# Mutating a minibinder against a cyanobacterial putative restriction endonuclease domain

The surface this binder covers spans a helix rich in charged residues, neighbouring strands that include an exposed phenylalanine, and several loops. It belongs to a putative restriction endonuclease domain-containing protein from Cyanobacteriota. The 65-residue minibinder meets it with two helices.

Target sequence: MVTTPVKKLTFEEYLIYDDGSGFHYELVDGRLELMNPPTIQHFLIVAFLDTAFIAEIQRLSLPWLTFRETGTRTGKNKSRLTDLSVVTQEQARELIHASAVFELPPLLIVEVVSPDSIKRDYRYKRSEYAAVEIPEYWIVDPLKEKISVLWLEEGFYEETVFTGNQQVISRTFPELAITVDQVFSAGNL

Starting binder sequence: LTKEEKAKLREIAKIGARRFVKLFHEIVWDYDSNGGDSEETYEEMYDIYDFADVFFKSLFAYLDQ

In silico complex, binder last:
């Protein structure tokens, strides 16, 4: 088992932290928290959404990029790993030679729920992402077979839940044409 | 209330909501930083957050009528 340092890290120390393990960590109020490896289902769902977003970005010639498993700074000494994020090319350009932890809000973040992340995704990340003003947050929940799309409205997220044959409605990608069933079917080879 | 009065109150409420969310984040951070690890305490803090969420959304819905 990889042990984390007892001493709290600053955000700056986190950016250069390397224990040689190759594991990915979140910084939670100065502590390193080890992230469990995702399932193949998780990766297939992320890949489906990533492909759909890339197709829209290319179709509309948007100056945006997607990234998987990059960091997002959510506090002075807090950084989350995101399953999928949409950012501007300008944001990415600033980090070409730096650790991939975004300090400006991504346009959209997707988190795919696992049994050990339910409270983290639905409560902790929801409040953290609102506080740093991320405009759109998706909670993709294969356990409950639903997708929650959260829009930042006046400091709080406004939530809309989609299930089944419903098309997922995104403000960031208003012409996106995917259904909840398509997203979860992608996770079932 | 007149349309103009509702607009002024909406701006005040918007500032309050944004300040609450940032303050809440700092309160959770302070609890963690001082060795806090009680699940019951986290649940109570997030129940307050959920209350504020409902409160401000209800207020905005009224002011936008």

Binder helix 1 runs from target E154 and F156, past A131, to the loop holding D29. Helix 2 faces target K119, R123 and R126 and also reaches F156. All structures and outcomes here are computed, and none has been confirmed by experiment. Each round mutates the running best, initially the starting design.

## Round 1: W29E

The predicted binding outlook for W29E is positive. The tryptophan on helix 1 only grazes target D29 and N77, whereas glutamate hydrogen bonds to the backbone of target K76. A polar side chain seems to suit this loop, despite the like charge of target D29 nearby. W29E is carried forward.

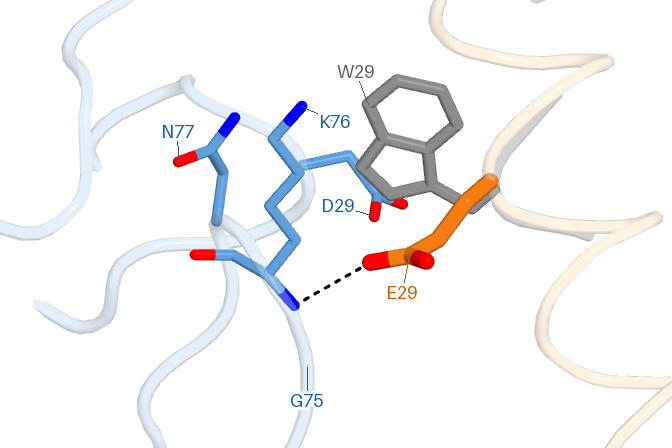
W29E beside target D29, G75, K76 and N77, with the old side chain gray, the new one orange and target residues blue. The close-ups each come from a single predicted structure, whose polar contacts are dashed; the description keeps to bonds found in a majority of the models.

## Round 2: A17F

For A17F, predicted affinity is sharply down. The helix 1 alanine rests against target F156. Phenylalanine reaches target G155 as well, but binder F20 loses target F156, and binder V21 loses target A130 and G155. The ring probably crowds its neighbours out of place, and alanine stays.

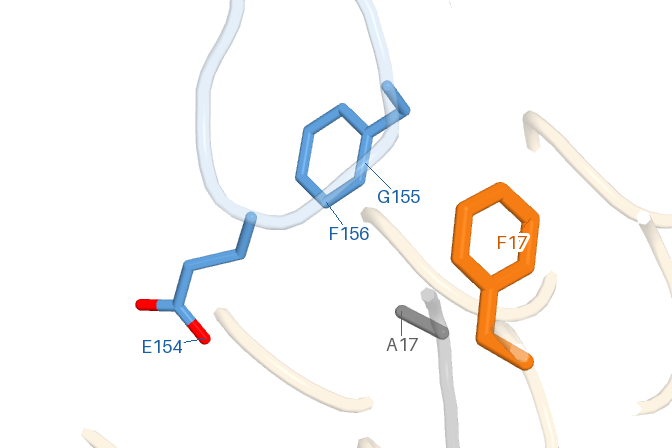
A17F with target E154, G155 and F156.

## Round 3: D32K

If D32K is introduced, binding is expected to improve. In the running best, this helix 1 aspartate forms salt bridges with target K8 and R31 but sits close to the acidic target D29. Lysine gives up those bridges and still lies against D29. Relief of repulsion plausibly outweighs the loss, especially with binder E29 nearby. D32K is kept.

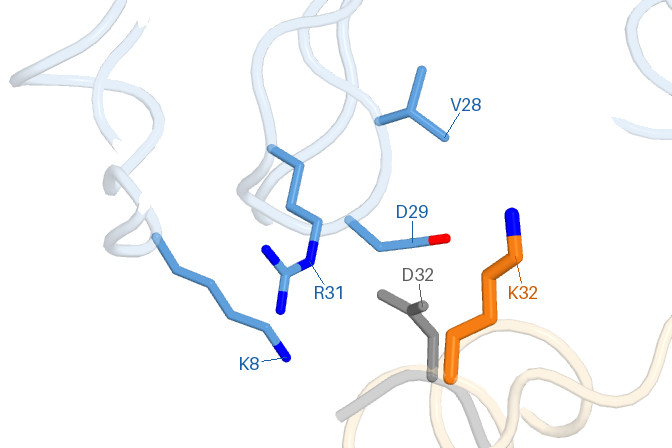
D32K with target K8, V28, D29 and R31.

## Round 4: Y42F+Y46K+D47Y+K57I

With Y42F+Y46K+D47Y+K57I, the binder is predicted to hold the target far less firmly. Before these helix 2 mutations, Y42 touches target Y124, Y46 lies against target R123 and Y124, D47 pairs with R123, and K57 hydrogen bonds to the backbone of target Y157. The variant cannot be placed reliably on the target, so its contacts are unknown and no single mutation takes the blame. The set is dropped.

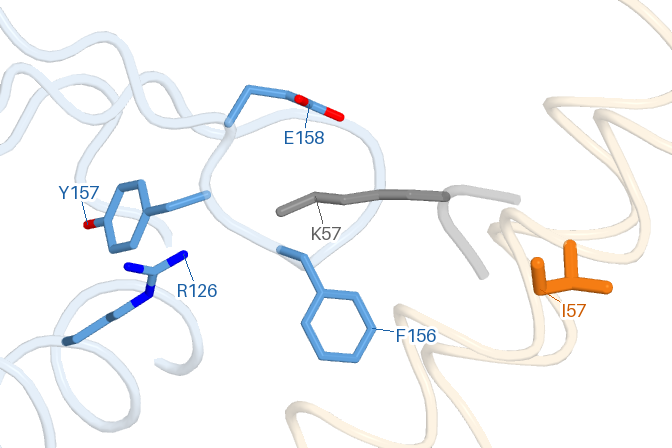
K57I with target R126, F156, Y157 and E158, the variant overlaid on the earlier design's pose.

## Round 5: V21A+F24L+H25R+D53E

Computationally, V21A+F24L+H25R+D53E binds much less favorably than the running best. On helix 1, A21 keeps target F156 but loses A131 and G155, L24 has no lasting contact, and R25 brings positive charge close to target K78. On helix 2, E53 preserves the salt bridge to target R126. Lost packing and repulsion may both contribute, but their effects are not separated. None of these mutations is kept.

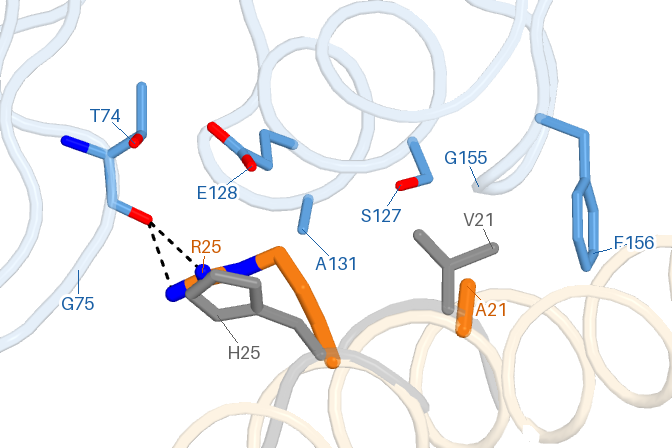
H25R and V21A with target T74, E128, A131, G155 and F156.

## Round 6: A17S

The modelled binding outlook for A17S is positive. Alanine's contact with target F156 gives way to a hydrogen bond from serine to the backbone of target E154, and binder R18 settles against E154 too. Serine appears to add a polar anchor without the bulk of phenylalanine. A17S joins the running best.

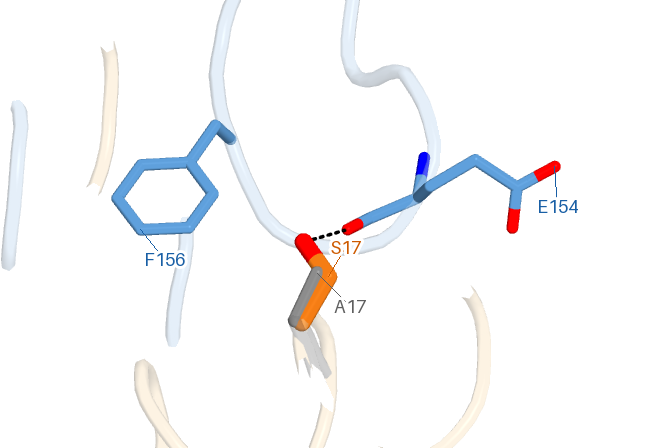
A17S with target E154 and F156.

## Round 7: S33Q

For S33Q, predicted affinity is flat. The helix 1 serine only brushes target K8. Glutamine brushes K8 and N77, while binder E29 loses its hydrogen bond to the target N77 backbone. The extra length seems to find no firm partner, and serine stays.

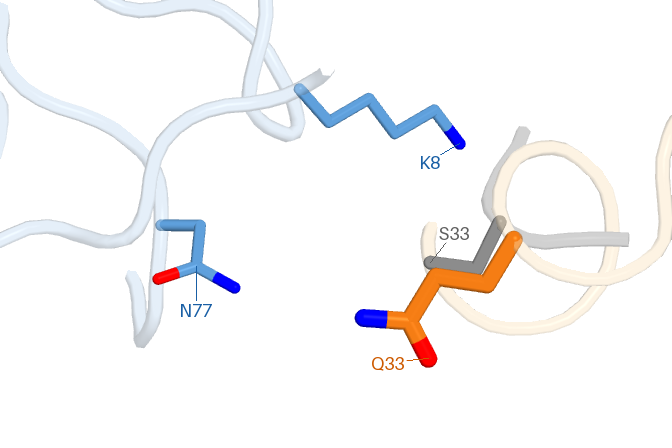
S33Q with target K8 and N77.

## Round 8: F24L

If F24L is introduced alone, binding is expected to weaken greatly. Neither side chain holds a steady target contact in this comparison, so direct contacts do not explain the result. Binder F20 loses target F156, as in round 5, which suggests that the F24 ring supports the packing of helix 1. F24L may therefore account for some of that earlier loss. F24 is retained.

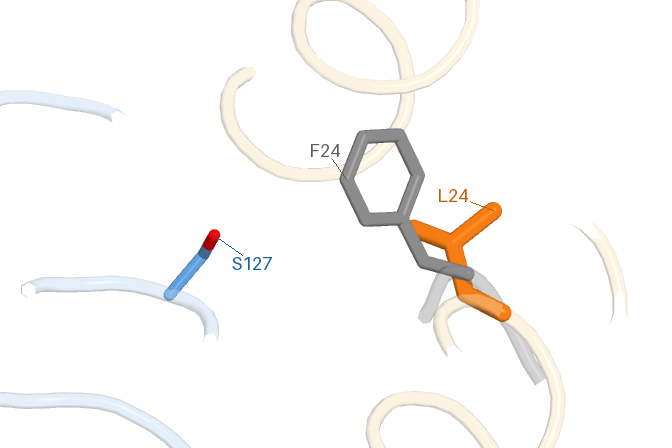
F24L with target S127.

## Round 9: H25N

With H25N, the binder is predicted to hold the target more firmly. In the running best, this helix 1 histidine lies against target E128 and A131. Asparagine keeps A131 and hydrogen bonds to the backbone of target T74. Histidine and arginine also make that bond in earlier models, so the benefit may come from making it with a compact, neutral side chain. H25N is carried forward.

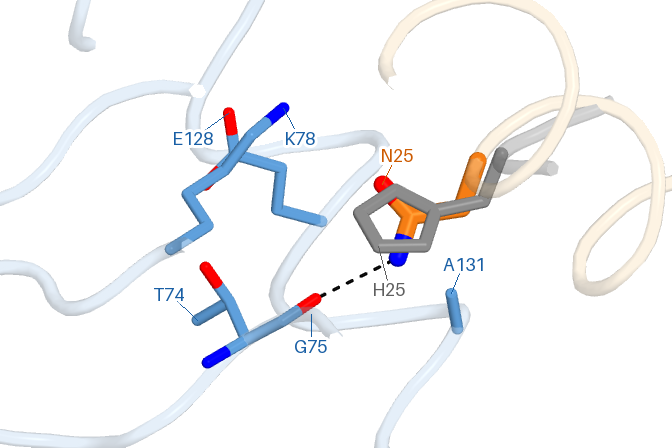
H25N with target T74, G75, K78, E128 and A131.

## Round 10: Y42I+E43D+F51E+A52M

Computationally, Y42I+E43D+F51E+A52M binds more favorably than the running best. All lie on helix 2. Isoleucine 42 only skims target Y124, where tyrosine packs. E43 touches target K119, R123 and Y124, whereas D43 forms a salt bridge with K119 alone. Position 51 remains without a steady contact, and position 52 still just grazes target F156. The contacts do not clearly explain the gain, and the set is carried forward as a whole.

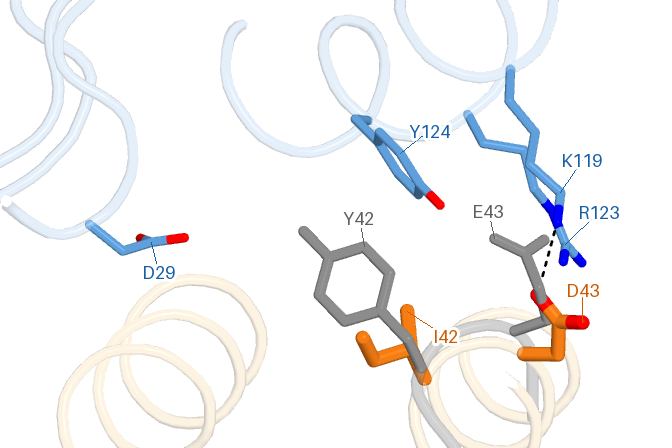
E43D and Y42I with target D29, K119, R123 and Y124.

## Round 11: T2S

The predicted binding outlook for T2S is neutral. Position 2 lies in the binder's N-terminal loop, where neither threonine nor serine engages the target. The running best is unchanged.

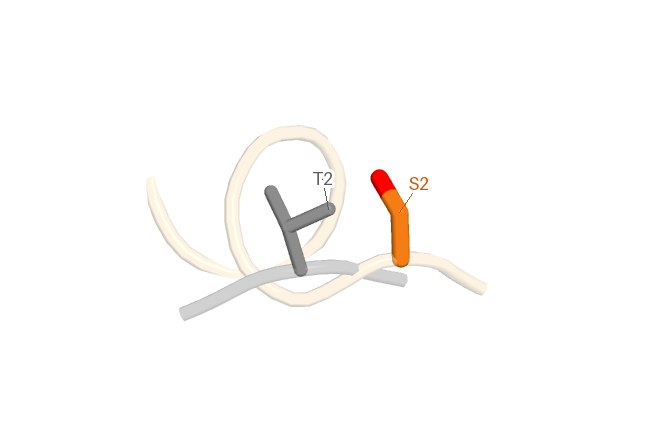
T2S, with no target residue close enough to be drawn.

## Round 12: K22R

For K22R, computed affinity is about level. The helix 1 lysine hydrogen bonds to the backbone of target A131 and pairs with target E133, while arginine makes only glancing contact with A131. Those particular bonds appear dispensable, at least while the positive charge remains. K22 stays.

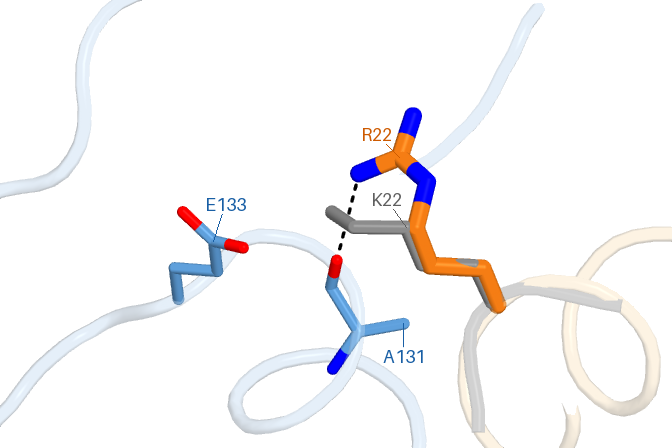
K22R with target A131 and E133.

## Round 13: S17R

If S17R is introduced, binding is expected to weaken sharply. Arginine trades serine's hydrogen bond to target E154 for one to the E153 backbone, plus packing against target F156 and a salt bridge with E158. Meanwhile binder R18 loses its bridge to E154, and binder K22 its bonds to target A131 and E133. As with phenylalanine, a large residue here seems to gain contacts at its neighbours' expense. S17 is retained.

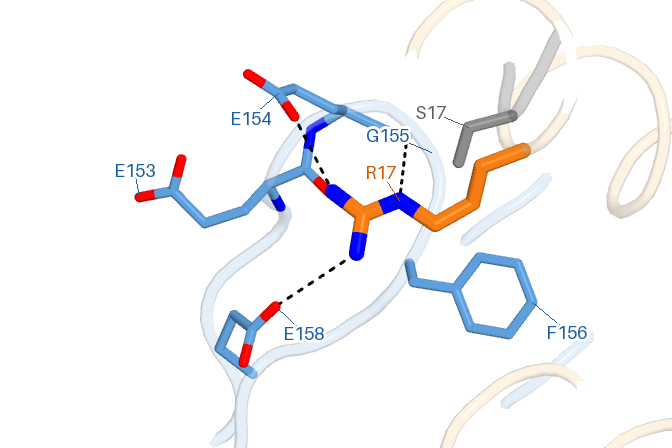
S17R with target E153, E154, G155, F156 and E158.

## Round 14: K22E+D47P+M52L+F60M

With K22E+D47P+M52L+F60M, the modelled hold on the target is far weaker. E22 turns a salt bridge with target E133 into a meeting of like charges. P47 removes a bridge to target R123, and binder D50 loses its own, perhaps because proline distorts helix 2. L52 still skims target F156, and M60 still lies against target E154. The charge reversal and the proline are plausible causes, though neither is isolated. The set is dropped.

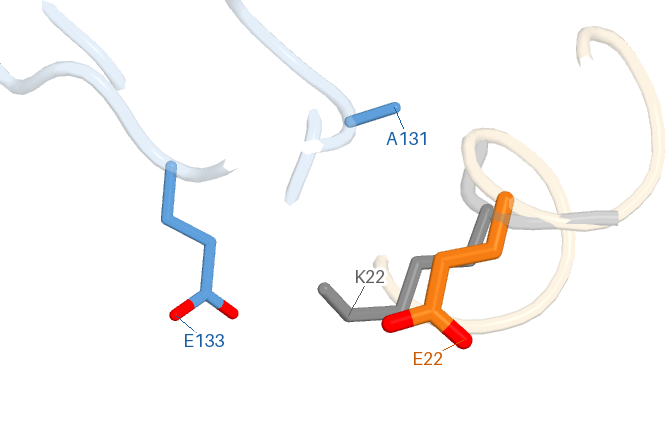
K22E with target A131 and E133.

## Round 15: F20N

Computationally, F20N binds less favorably than the running best. The helix 1 phenylalanine packs against target F156, while asparagine finds no lasting partner. A small polar amide probably cannot replace the nonpolar cover that the ring provides. F20 stays.

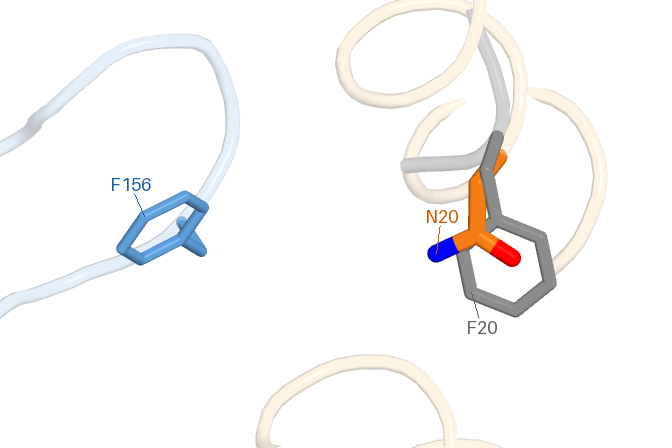
F20N with target F156.

## Round 16: R18K

The computed binding outlook for R18K is neutral. On helix 1, lysine keeps arginine's packing against target E154 but loses the salt bridge. A long basic side chain appears sufficient, and the running best keeps R18.

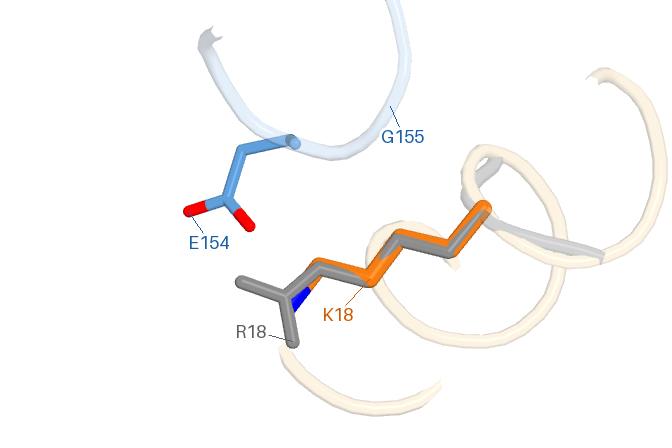
R18K with target E154 and G155.

## Round 17: Y46W

For Y46W, predicted affinity is down. On helix 2, tryptophan keeps tyrosine's packing against target R123 and Y124 and adds S127, but the backbone hydrogen bond with R123 disappears. Binder N25 also switches from target T74 to S127. The larger ring may fit this helix less well despite its wider reach. Y46 is retained.

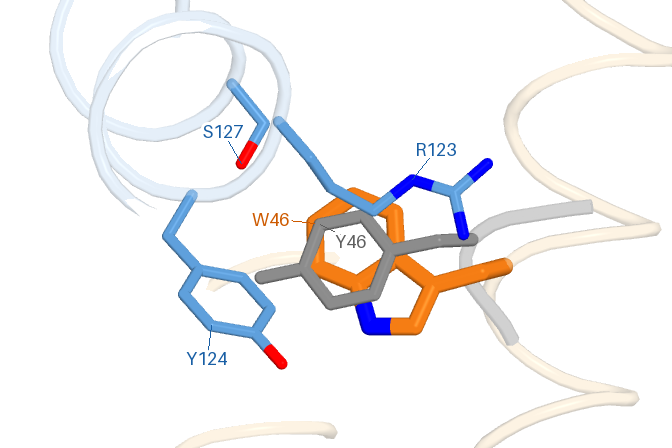
Y46W with target R123, Y124 and S127.

## The resulting design

The best design overall comes from round 10 and carries A17S+H25N+W29E+D32K+Y42I+E43D+F51E+A52M. It is predicted to bind far better than the start, and its interface is modelled with confidence.

Final binder sequence: LTKEEKAKLREIAKIGSRRFVKLFNEIVEDYKSNGGDSEETIDEMYDIYDEMDVFFKSLFAYLDQ

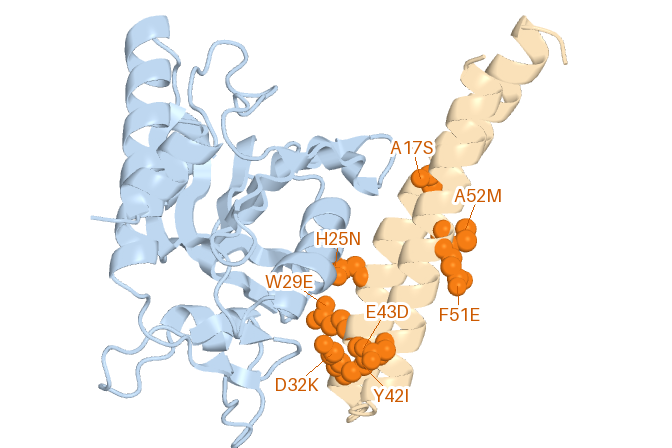
The whole final complex, with the target pale blue, the binder pale orange and side chains that differ from the start as orange spheres.

## What this target wants from a binder

The predictions favor nonpolar cover around target F156, supplied by binder F20, V21, Y49 and F56. Of these, only F20 is mutated alone. They also favor phenylalanine over leucine at binder position 24, although it touches little of the target.

Along helix 1, they favor polar side chains that reach the target backbone: a small serine at 17, asparagine at 25 and glutamate at 29. Basic binder residues suit the acidic loops, with K32 beside target D29, R18 beside E154 and K22 beside E133. Lysine and arginine perform alike at 18 and 22.

Along helix 2, the favored design answers the target's basic helix with acids: binder E39 and D43 for K119, D47 and D50 for R123, and D53 for R126. Tyrosine is preferred to tryptophan at binder position 46.

The predictions argue most clearly against bulk at 17 and against losing the rings at 20 and 24. An acid at 22, proline at 47, alanine at 21 and arginine at 25 also look risky, though that evidence comes only from combined mutations.